Recognition of an Rrf2 family regulator by a helical minibinder

A tryptophan projecting from one helix was the most distinctive feature of the site on this target, an Rrf2 family transcriptional regulator from an unclassified member of the Elusimicrobiota. Beside it lay a largely helical surface rich in leucine and other nonpolar residues, interspersed with charged side chains. A 67-residue minibinder was modelled against this surface and mutated, and each mutant was compared with the parent, meaning the best design up to that point. All structures and outcomes described here came from computational prediction, and none was measured.

Target sequence: MNRTLAYGLACLQYLGANNGGSWNQVADIARFQGLPAPYCNKVLQALVHAGFVESLKGKGYRLRKDLDDISVWALMEAFTFNGAPAPEREEIPGRLYKKLREEVNNWLVGLTVQDIIEMMREEDRQKEERARKAKGESPLTGAAEE

Starting binder sequence: SNERAIAILREVADNTKDPGQREFFRKFADAIEENDIDPSSAEGKRQVLDFLMENQDLFSPFDKQGF

Folding the sequences together gives this model.
Amino acid sequence: MNRTLAYGLACLQYLGANNGGSWNQVADIARFQGLPAPYCNKVLQALVHAGFVESLKGKGYRLRKDLDDISVWALMEAFTFNGAPAPEREEIPGRLYKKLREEVNNWLVGLTVQDIIEMMREEDRQKEERARKAKGESPLTGAAEE
Amino acid sequence: SNERAIAILREVADNTKDPGQREFFRKFADAIEENDIDPSSAEGKRQVLDFLMENQDLFSPFDKQGF
């Protein structure tokens, strides 16, 4: 099963939550995901090459783009073309691929990394609300934090 | 429109030599058509995300058995 897109989303979620201008150590990001640091670093380097994340030697990683500016399609492409031109054995004519990207991005209007994170947050809030009702707790007042 | 997205995905599949990428584009077009996906809706966005997560390895050599 391919998990690289899920790991990319998890890394970006972490960096978005810790986007106070500080650099984030790979060890902390990897711990959040439950991954060995080498795998996490490999994912983060792909995101750096795609221009979504920046790195500084000895300091770590932080967001370079707003999560609203990263389409899910662009995130998928980051793991396809990690630092290299499209492999020549992937013989889609370049003009046709450009047309594909344009049409797919137009079709996906509004599906960004931020949209995905908000979907996951809403799902988590609904799960927590159901758990509180099962325990007899008061309705959620924490939703006001949105 | 769904029609335009389906058409271009199928055209790309017909012109792609890599079997994995061909299968990816065909599956994507089929999923949009079969589910009448509305990409502006929360359900449609979830459907697209689930498709991409399940099928990315057909498209990307980066993520073949390498993780």
């Amino acid at each position: 099963m391919n998990r690289t897109l899920a790991y990319g989303l998890a890394c970006l979620q972490y960096l978005g939550a810790n986007n106070g201008g500080s650099w984030n150590q790979v060890a902390d990001i990897a711990r959040f995901q439950g991954l060995p640091a080498p795998y996490c670093n490999k994912v983060l380097q792909a995101l750096v090459h795609a221009g979504f994340v920046e790195s500084l030697k000895g300091k770590g990683y932080r967001l370079r783009k707003d999560l609203d500016d990263i389409s899910v399609w662009a995130l998928m492409e980051a793991f396809t073309f990690n630092g290299a031109p499209a492999p020549e054995r992937e013989e889609i004519p370049g003009r046709l691929y450009k047309k594909l990207r344009e049409e797919v991005n137009n079709w996906l209007v509004g599906l960004t990394v931020q949209d995905i994170i908000e979907m996951m947050r809403e799902e988590d809030r609904q799960k927590e609300e159901r758990a509180r009702k099962a325990k007899g707790e008061s309705p959620l007042t924490g939703a006001a934090e949105e | 429109s769904n029609e335009r997205a389906i058409a271009i995905l199928r055209e790309v599949a017909d012109n792609t030599k890599d079997p994995g990428q061909r299968e990816f584009f065909r599956k994507f077009a089929d999923a949009i058509e079969e589910n009448d996906i509305d990409p502006s809706s929360a359900e449609g966005k979830r459907q697209v995300l689930d498709f991409l997560m399940e099928n990315q390895d057909l498209f990307s050599p980066f993520d073949k058995q390498g993780f």

In the starting model, target W107 was surrounded by binder A5, F28, I32, I37, P39 and V48, and formed a hydrogen bond with binder N2. The binder's first helix ran along target L96, L100 and E103, and its second reached W73 and M76. Its third helix extended from target L111 and M119 to the target's N-terminal segment, while its fourth lay near target T4, K42 and F79.

Relative to the starting design, L49H weakened the predicted association. Binder L49, in the third helix, had rested against target I116. Histidine kept that contact and also reached target M119, while binder D57 lost touch with target N2. A polar ring was probably a poorer partner than leucine for these nonpolar side chains, and the mutation was dropped.

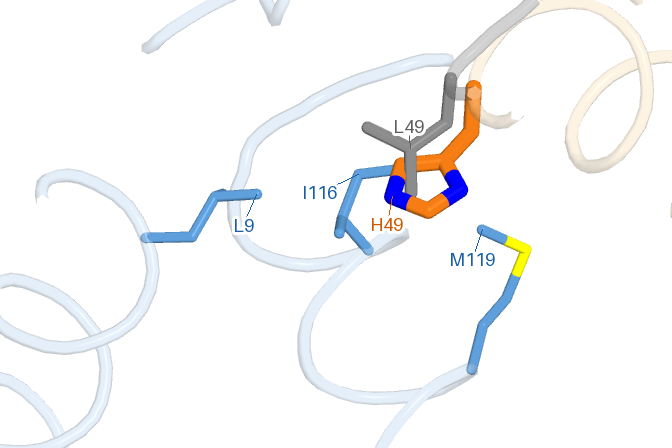
Binder L49H near target L9, I116 and M119, with the old side chain in gray, the new one in orange and target residues in blue. Dashes in these pictures mark polar contacts in a single prediction; the text counts only contacts that most of the models share.

With D63H, the binder was predicted to bind about as before. The aspartate, in the fourth helix, had formed a hydrogen bond with target T4, whereas histidine found no lasting partner. Elsewhere, binder F28 met target W73. The bond to T4 appeared dispensable in this setting, and the parent was retained.

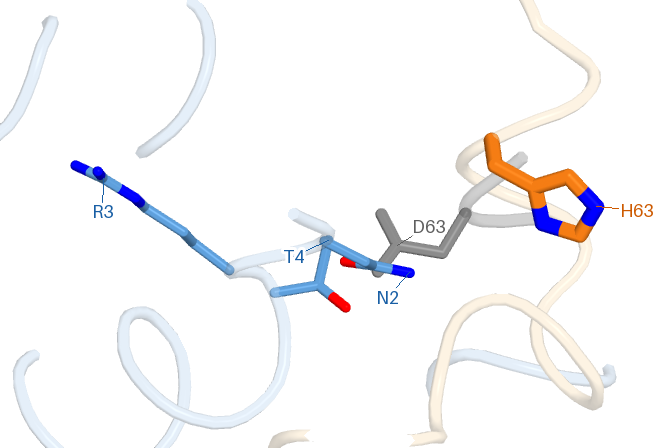
Binder D63H with target N2, R3 and T4.

For R46Q, the computed verdict on binding was neutral. Binder R46, in the third helix, had lain against target M119 and formed a salt bridge with target E123. Glutamine preserved only the methionine contact. Surface ion pairs often contribute little because water solvates the separated charges well, which may have been the case here. Arginine stayed.

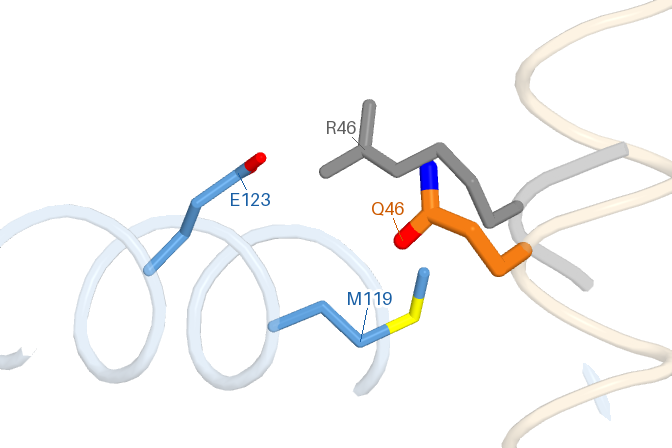
Binder R46Q with target M119 and E123.

Together, V12M and D63N did not appreciably alter predicted binding. In the first helix, methionine kept the valine's contacts with target I92, L96 and L100 and extended to Y97. Asparagine at binder position 63, like histidine, gave up the bond to target T4. Binder F28 gained a contact with target W73 and binder D57 a hydrogen bond to target N2, but binder T16 left target I92. These changes may have been small or may have cancelled, and neither mutation was kept.

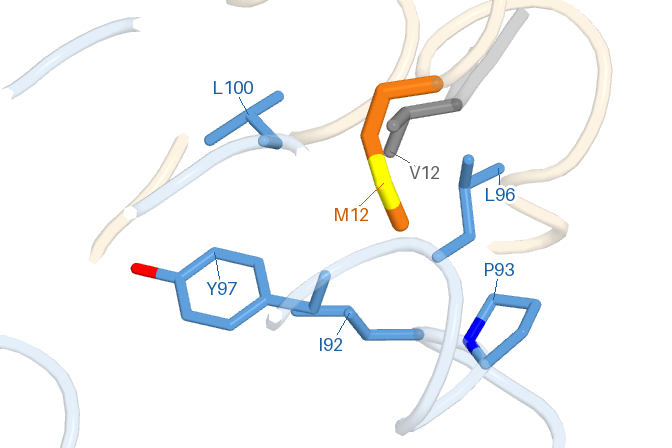
Binder V12M among target I92, P93, L96, Y97 and L100.

The mutant carrying K45R and Q65F showed improved binding in the model. Binder K45, in the third helix, had contacted only target L111. Arginine added a contact with target M119, a salt bridge to D115 and a hydrogen bond to the backbone of G110, as its broad guanidinium group is well suited to do. In the fourth helix, Q65 had lacked a steady partner, while phenylalanine lay against target K42, A46 and F79. Either mutation could have supplied the gain, and both passed into the new parent.

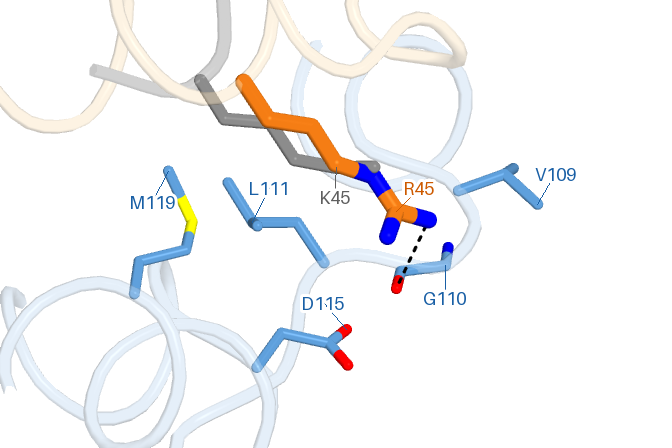
Binder K45R with target V109, G110, L111, D115 and M119.

Against this parent, the combination of A5E, D57S, D63E and F67L weakened the modelled association. Glutamate at binder position 5 still touched target W107, but brought a negative charge close to target E103. At the binder's C-terminus, leucine lost the contacts that F67 had made with target P38, Y39 and K42. Binder S57 remained against target N2, E63 lost a marginal contact with it, and binder Q56 moved its hydrogen bond from the backbone of target L5 to N2. Charge repulsion and the missing aromatic ring were both plausible causes, and the set was discarded.

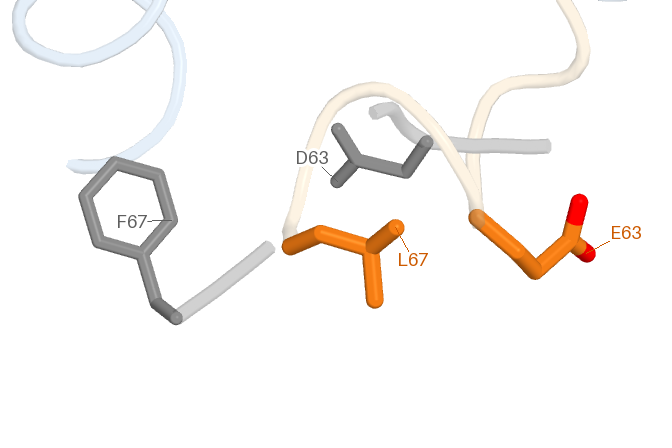
Binder F67L and D63E, with the old binder superimposed on the new pose.

With A5L, L49F, M53D and Q56F, the binder was expected to bind more readily. Leucine at binder position 5 reached target E103 and V104 as well as W107. Binder F49 kept target I116 and exchanged M119 for target L5 and L9. Where binder M53 had simply leaned on target L5 and A6, aspartate formed a salt bridge with R3 and a hydrogen bond to the A6 backbone. Binder F56 traded the glutamine's bond to the backbone of target L5 for contacts with T4, M76 and F79.

Other contacts shifted too. Binder F62 settled against target K42, V43 and A46, while binder F65 left target A46 and F79, and binder V12 left target I92. Fuller coverage of nonpolar surface was a likely source of the gain, although no single mutation could be credited. All four were carried forward.

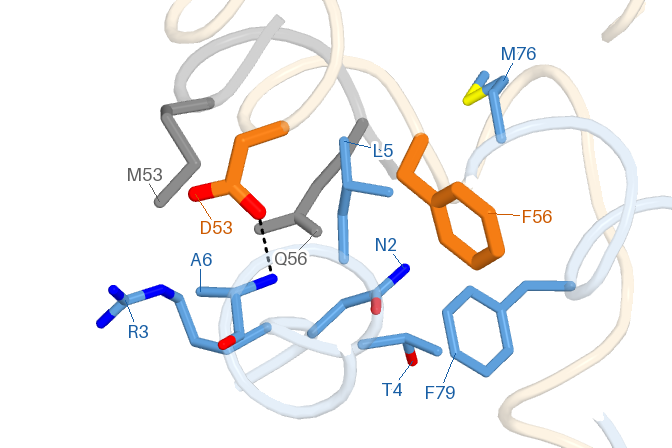
Binder Q56F and M53D with target N2 through A6, M76 and F79.

The predicted effect of F25Q was neutral. The phenylalanine, in the second helix, had contacted target I92 and L100, whereas glutamine only grazed L100. Binder F67 gained a contact with target K42, and binder F59 lost one with target F81. The contacts did not explain why removing the ring cost so little. The parent kept F25.

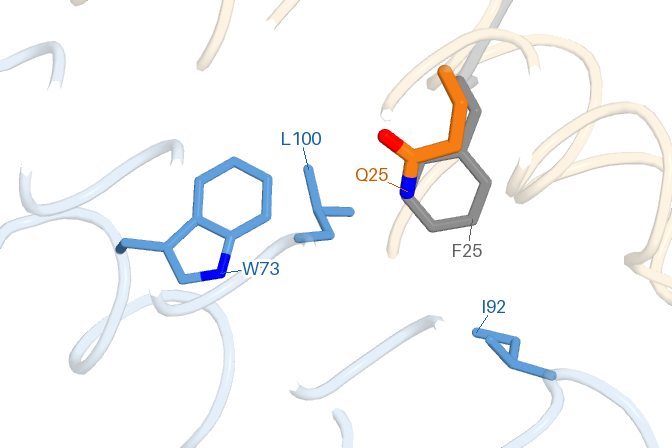
Binder F25Q with target W73, I92 and L100.

In this binder, V12R, A42P, F59Y and S60D together greatly reduced predicted binding. The mutant could not be placed reliably on the target, so only the parent's contacts offered clues. Binder V12 had sat against target L96 and L100, and binder F59 against target M76, T80 and F81, mostly nonpolar surroundings that might resist a charge or an added hydroxyl. Binder S60 had made a hydrogen bond to the backbone of target F79, which aspartate might not reproduce. Binder A42 had scarcely reached target M119, but proline could have disturbed the third helix. The cause remained unresolved, and none of these mutations was kept.

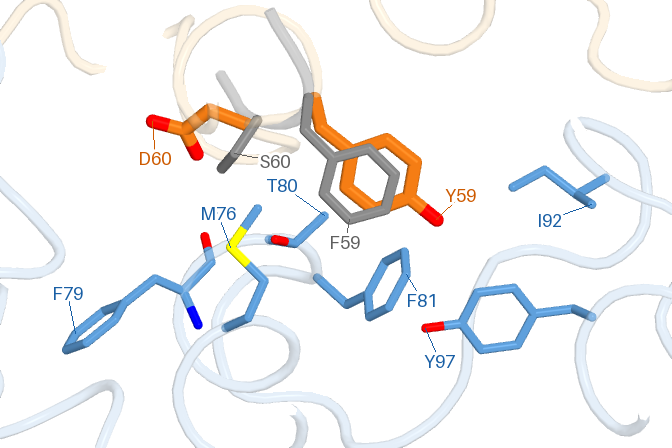
Binder F59Y and S60D, superimposed on the parent's pose, with target M76, F79, T80, F81, I92 and Y97.

The I37V mutant showed improved predicted binding. This loop residue touched target W107 both before and after losing a methyl group. The new contacts arose elsewhere: binder F49 and D53 met target M1, and D53 formed a hydrogen bond to the backbone of target N2. The smaller side chain may have let the binder seat itself differently, though the local contacts did not show how. This mutant became the parent.

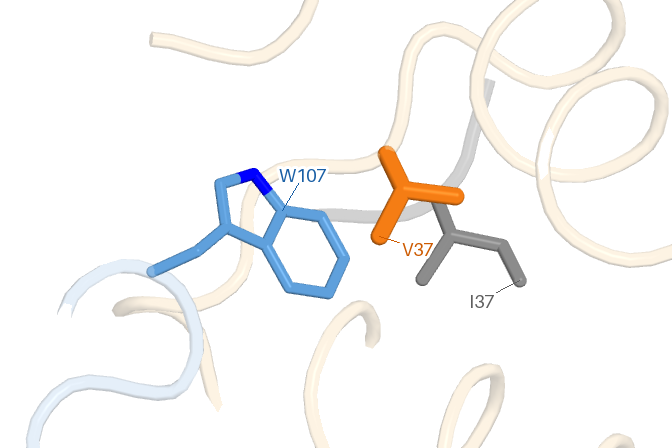
Binder I37V beside target W107.

Made again in the new parent, R46Q left the computed association essentially unaltered. Glutamine once more kept the contact with target M119 and lost the salt bridge to E123, and binder R45 also lost a hydrogen bond to the backbone of target V109. The same result in two backgrounds suggested that the ion pair added little. The mutation was not adopted.

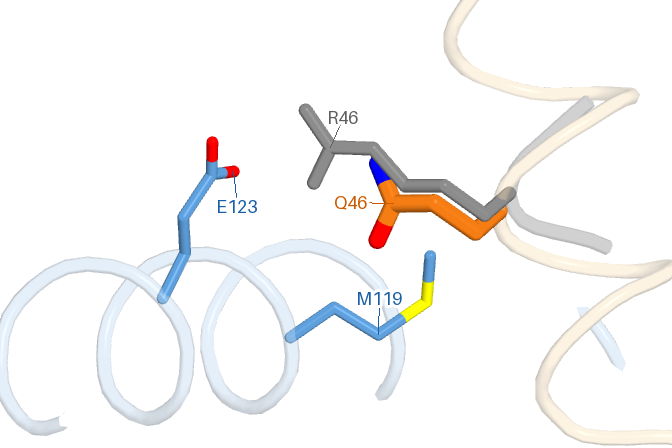
Binder R46Q beside target M119 and E123.

With F65N, the binder was expected to bind as before. By this stage binder F65 only brushed target K42, and asparagine did the same. The ring thus seemed dispensable in this parent, which did not settle its earlier role when it had also touched target A46 and F79. The parent was unchanged.

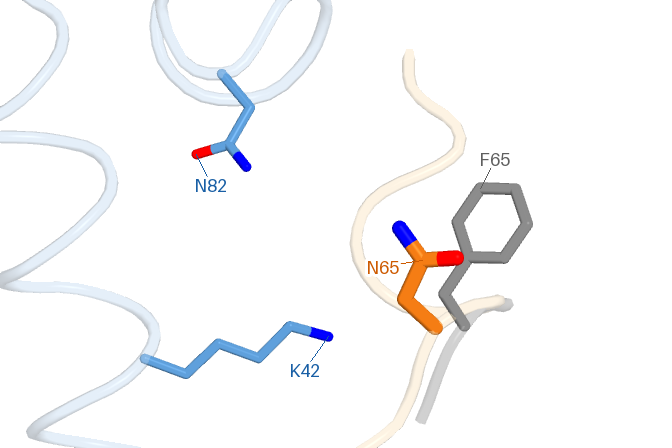
Binder F65N with target K42 and N82.

For binder L5I, the modelled verdict was neutral. Both isomers contacted target E103, V104 and W107, so the site appeared to accept an aliphatic side chain of this size with either branching pattern. Leucine was retained.

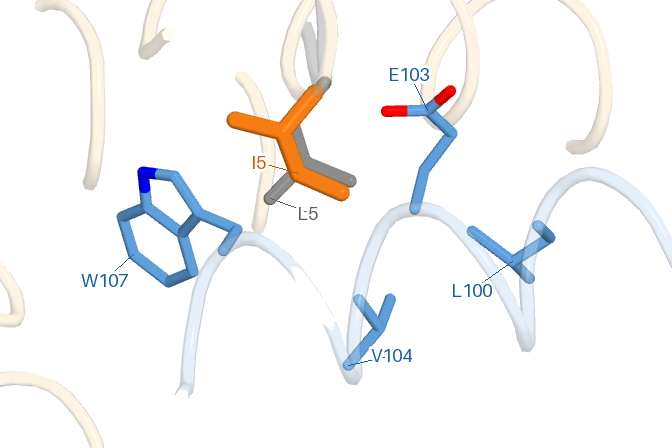
Binder L5I among target L100, E103, V104 and W107.

The pair K64N and G66D reduced predicted binding. Neither original residue, near the binder's C-terminus, had a steady target contact. N64 came just within reach of target K42, and D66 of target R3 and Y39. Binder F65 now lay against target Y39, K42 and V43, but binder F62 lost its contact with Y39 and its backbone hydrogen bond to K42, and binder D63 lost a hydrogen bond to Y39. The mutations probably acted by rearranging this segment, perhaps because glycine permits conformations that aspartate disfavors. Both were dropped.

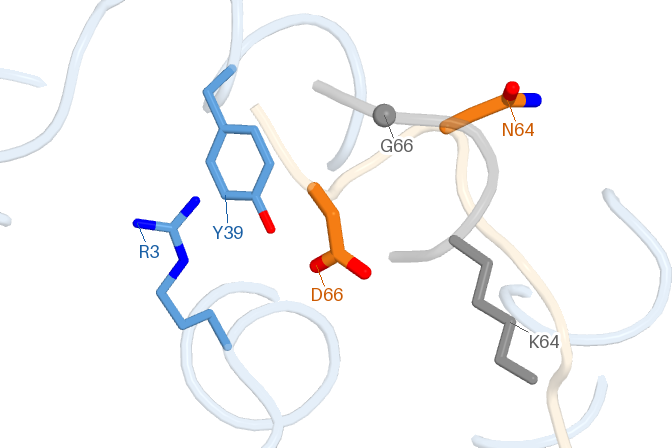
Binder G66D and K64N near target R3 and Y39, with the old binder superimposed on the new pose.

The K17H mutant showed essentially unchanged binding in the model. This loop residue was linked to target E91 by a hydrogen bond between the two backbones, an interaction that needs no particular side chain. Histidine preserved it and also lay against E91, while binder R45 lost its bond to the backbone of target V109. Lysine stayed in the parent.

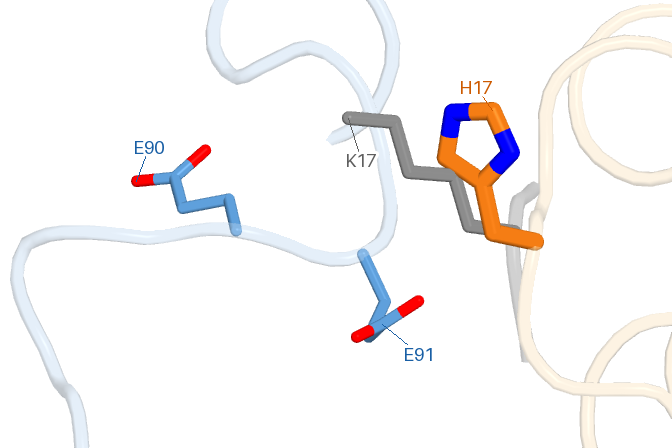
Binder K17H with target E90 and E91.

Relative to the parent, D18L, R45H, P61D and G66A together left the predicted association about the same. Binder H45 contacted target G110 and L111 but lacked the arginine's salt bridge to D115 and its bond to the V109 backbone. Binder D61 lost the proline's contact with target T80. On the other hand, binder L18 met target E91 more fully than aspartate had, binder K17 joined it there, and binder A66 grazed target K42. Either the lost interactions were modest or the gains offset them. The set was not kept.

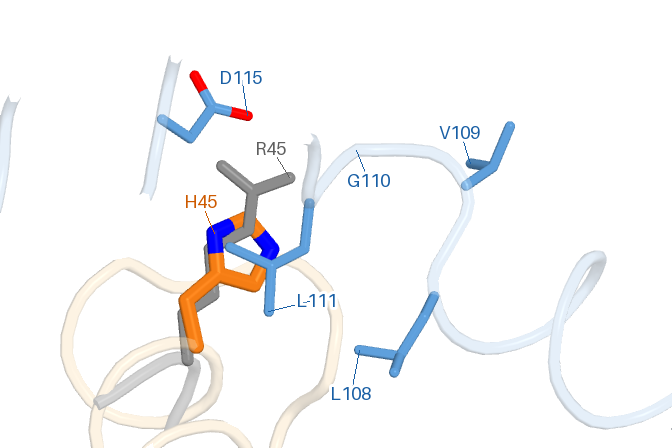
Binder R45H with target L108, V109, G110, L111 and D115.

With Q21Y, F25W, R45Y and D53I, the binder was predicted to bind far less readily. Binder Y21 firmed up marginal contacts with target T80 and E91 and bonded to the T80 backbone. Binder W25 added target W73, F81 and Y97 to its neighbors, but the adjacent binder F24 lost W73 and M76, which suggested crowding, and binder N15 left target P93. Binder Y45 touched only target M119, giving up V109, L111 and D115. Binder I53 rested on target A6 in place of the aspartate's contact with M1 and its bond to the N2 backbone. The larger rings did not make up for these losses, though no one mutation could be blamed, and the parent stood.

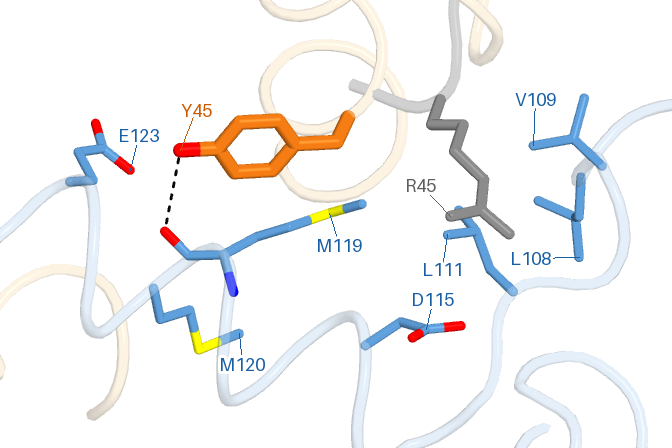
Binder R45Y with target V109, L111, D115, M119 and E123 among the surrounding residues.

The best design overall was therefore the I37V mutant, which also carried A5L, K45R, L49F, M53D, Q56F and Q65F. Its predicted binding was far better than that of the starting design, and its interface was modelled with confidence.

Final binder sequence: SNERLIAILREVADNTKDPGQREFFRKFADAIEENDVDPSSAEGRRQVFDFLDENFDLFSPFDKFGF

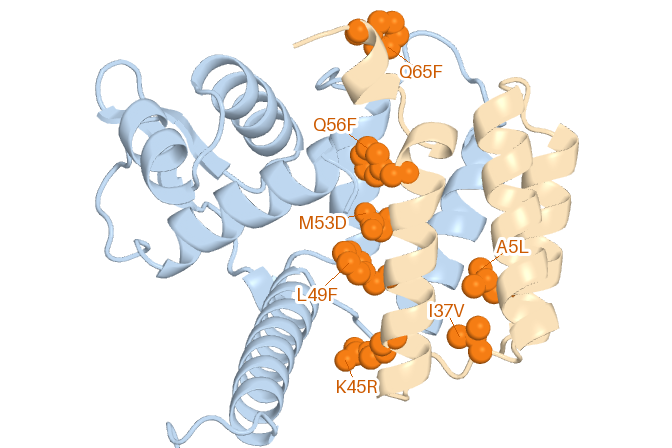
The whole final complex, with the target in pale blue, the binder in pale orange and the side chains that differ from the start as orange spheres.

On this target, the predictions favored broad nonpolar coverage. Target W107 was enclosed by binder L5, F28, I32, V37, P39 and V48, with leucine and isoleucine serving equally at position 5. Valine at position 37 was the only improvement traced to a single mutation. Binder I8, L9 and V12 covered the patch around target L100, and binder F24, L52 and F59 covered target W73 and M76. Phenylalanines at binder positions 49, 56 and 62 continued this surface across the target's N-terminal helix, I116 and F79.

The favored design also had arginine at binder position 45, facing target D115, and aspartate at 53 and serine at 60, both bonded to the target backbone. None of these was tested alone, and histidine at 45 was tolerated in one combination. Binder positions 17, 25, 46, 63 and 65 each accepted a substitution with little predicted effect. The predictions disfavored histidine at position 49. They also went against combinations that put an acid beside target E103, placed charge or proline in the contacting helices, rearranged the segment around binder F62, or enlarged side chains in the second helix while removing the polar contacts at positions 45 and 53.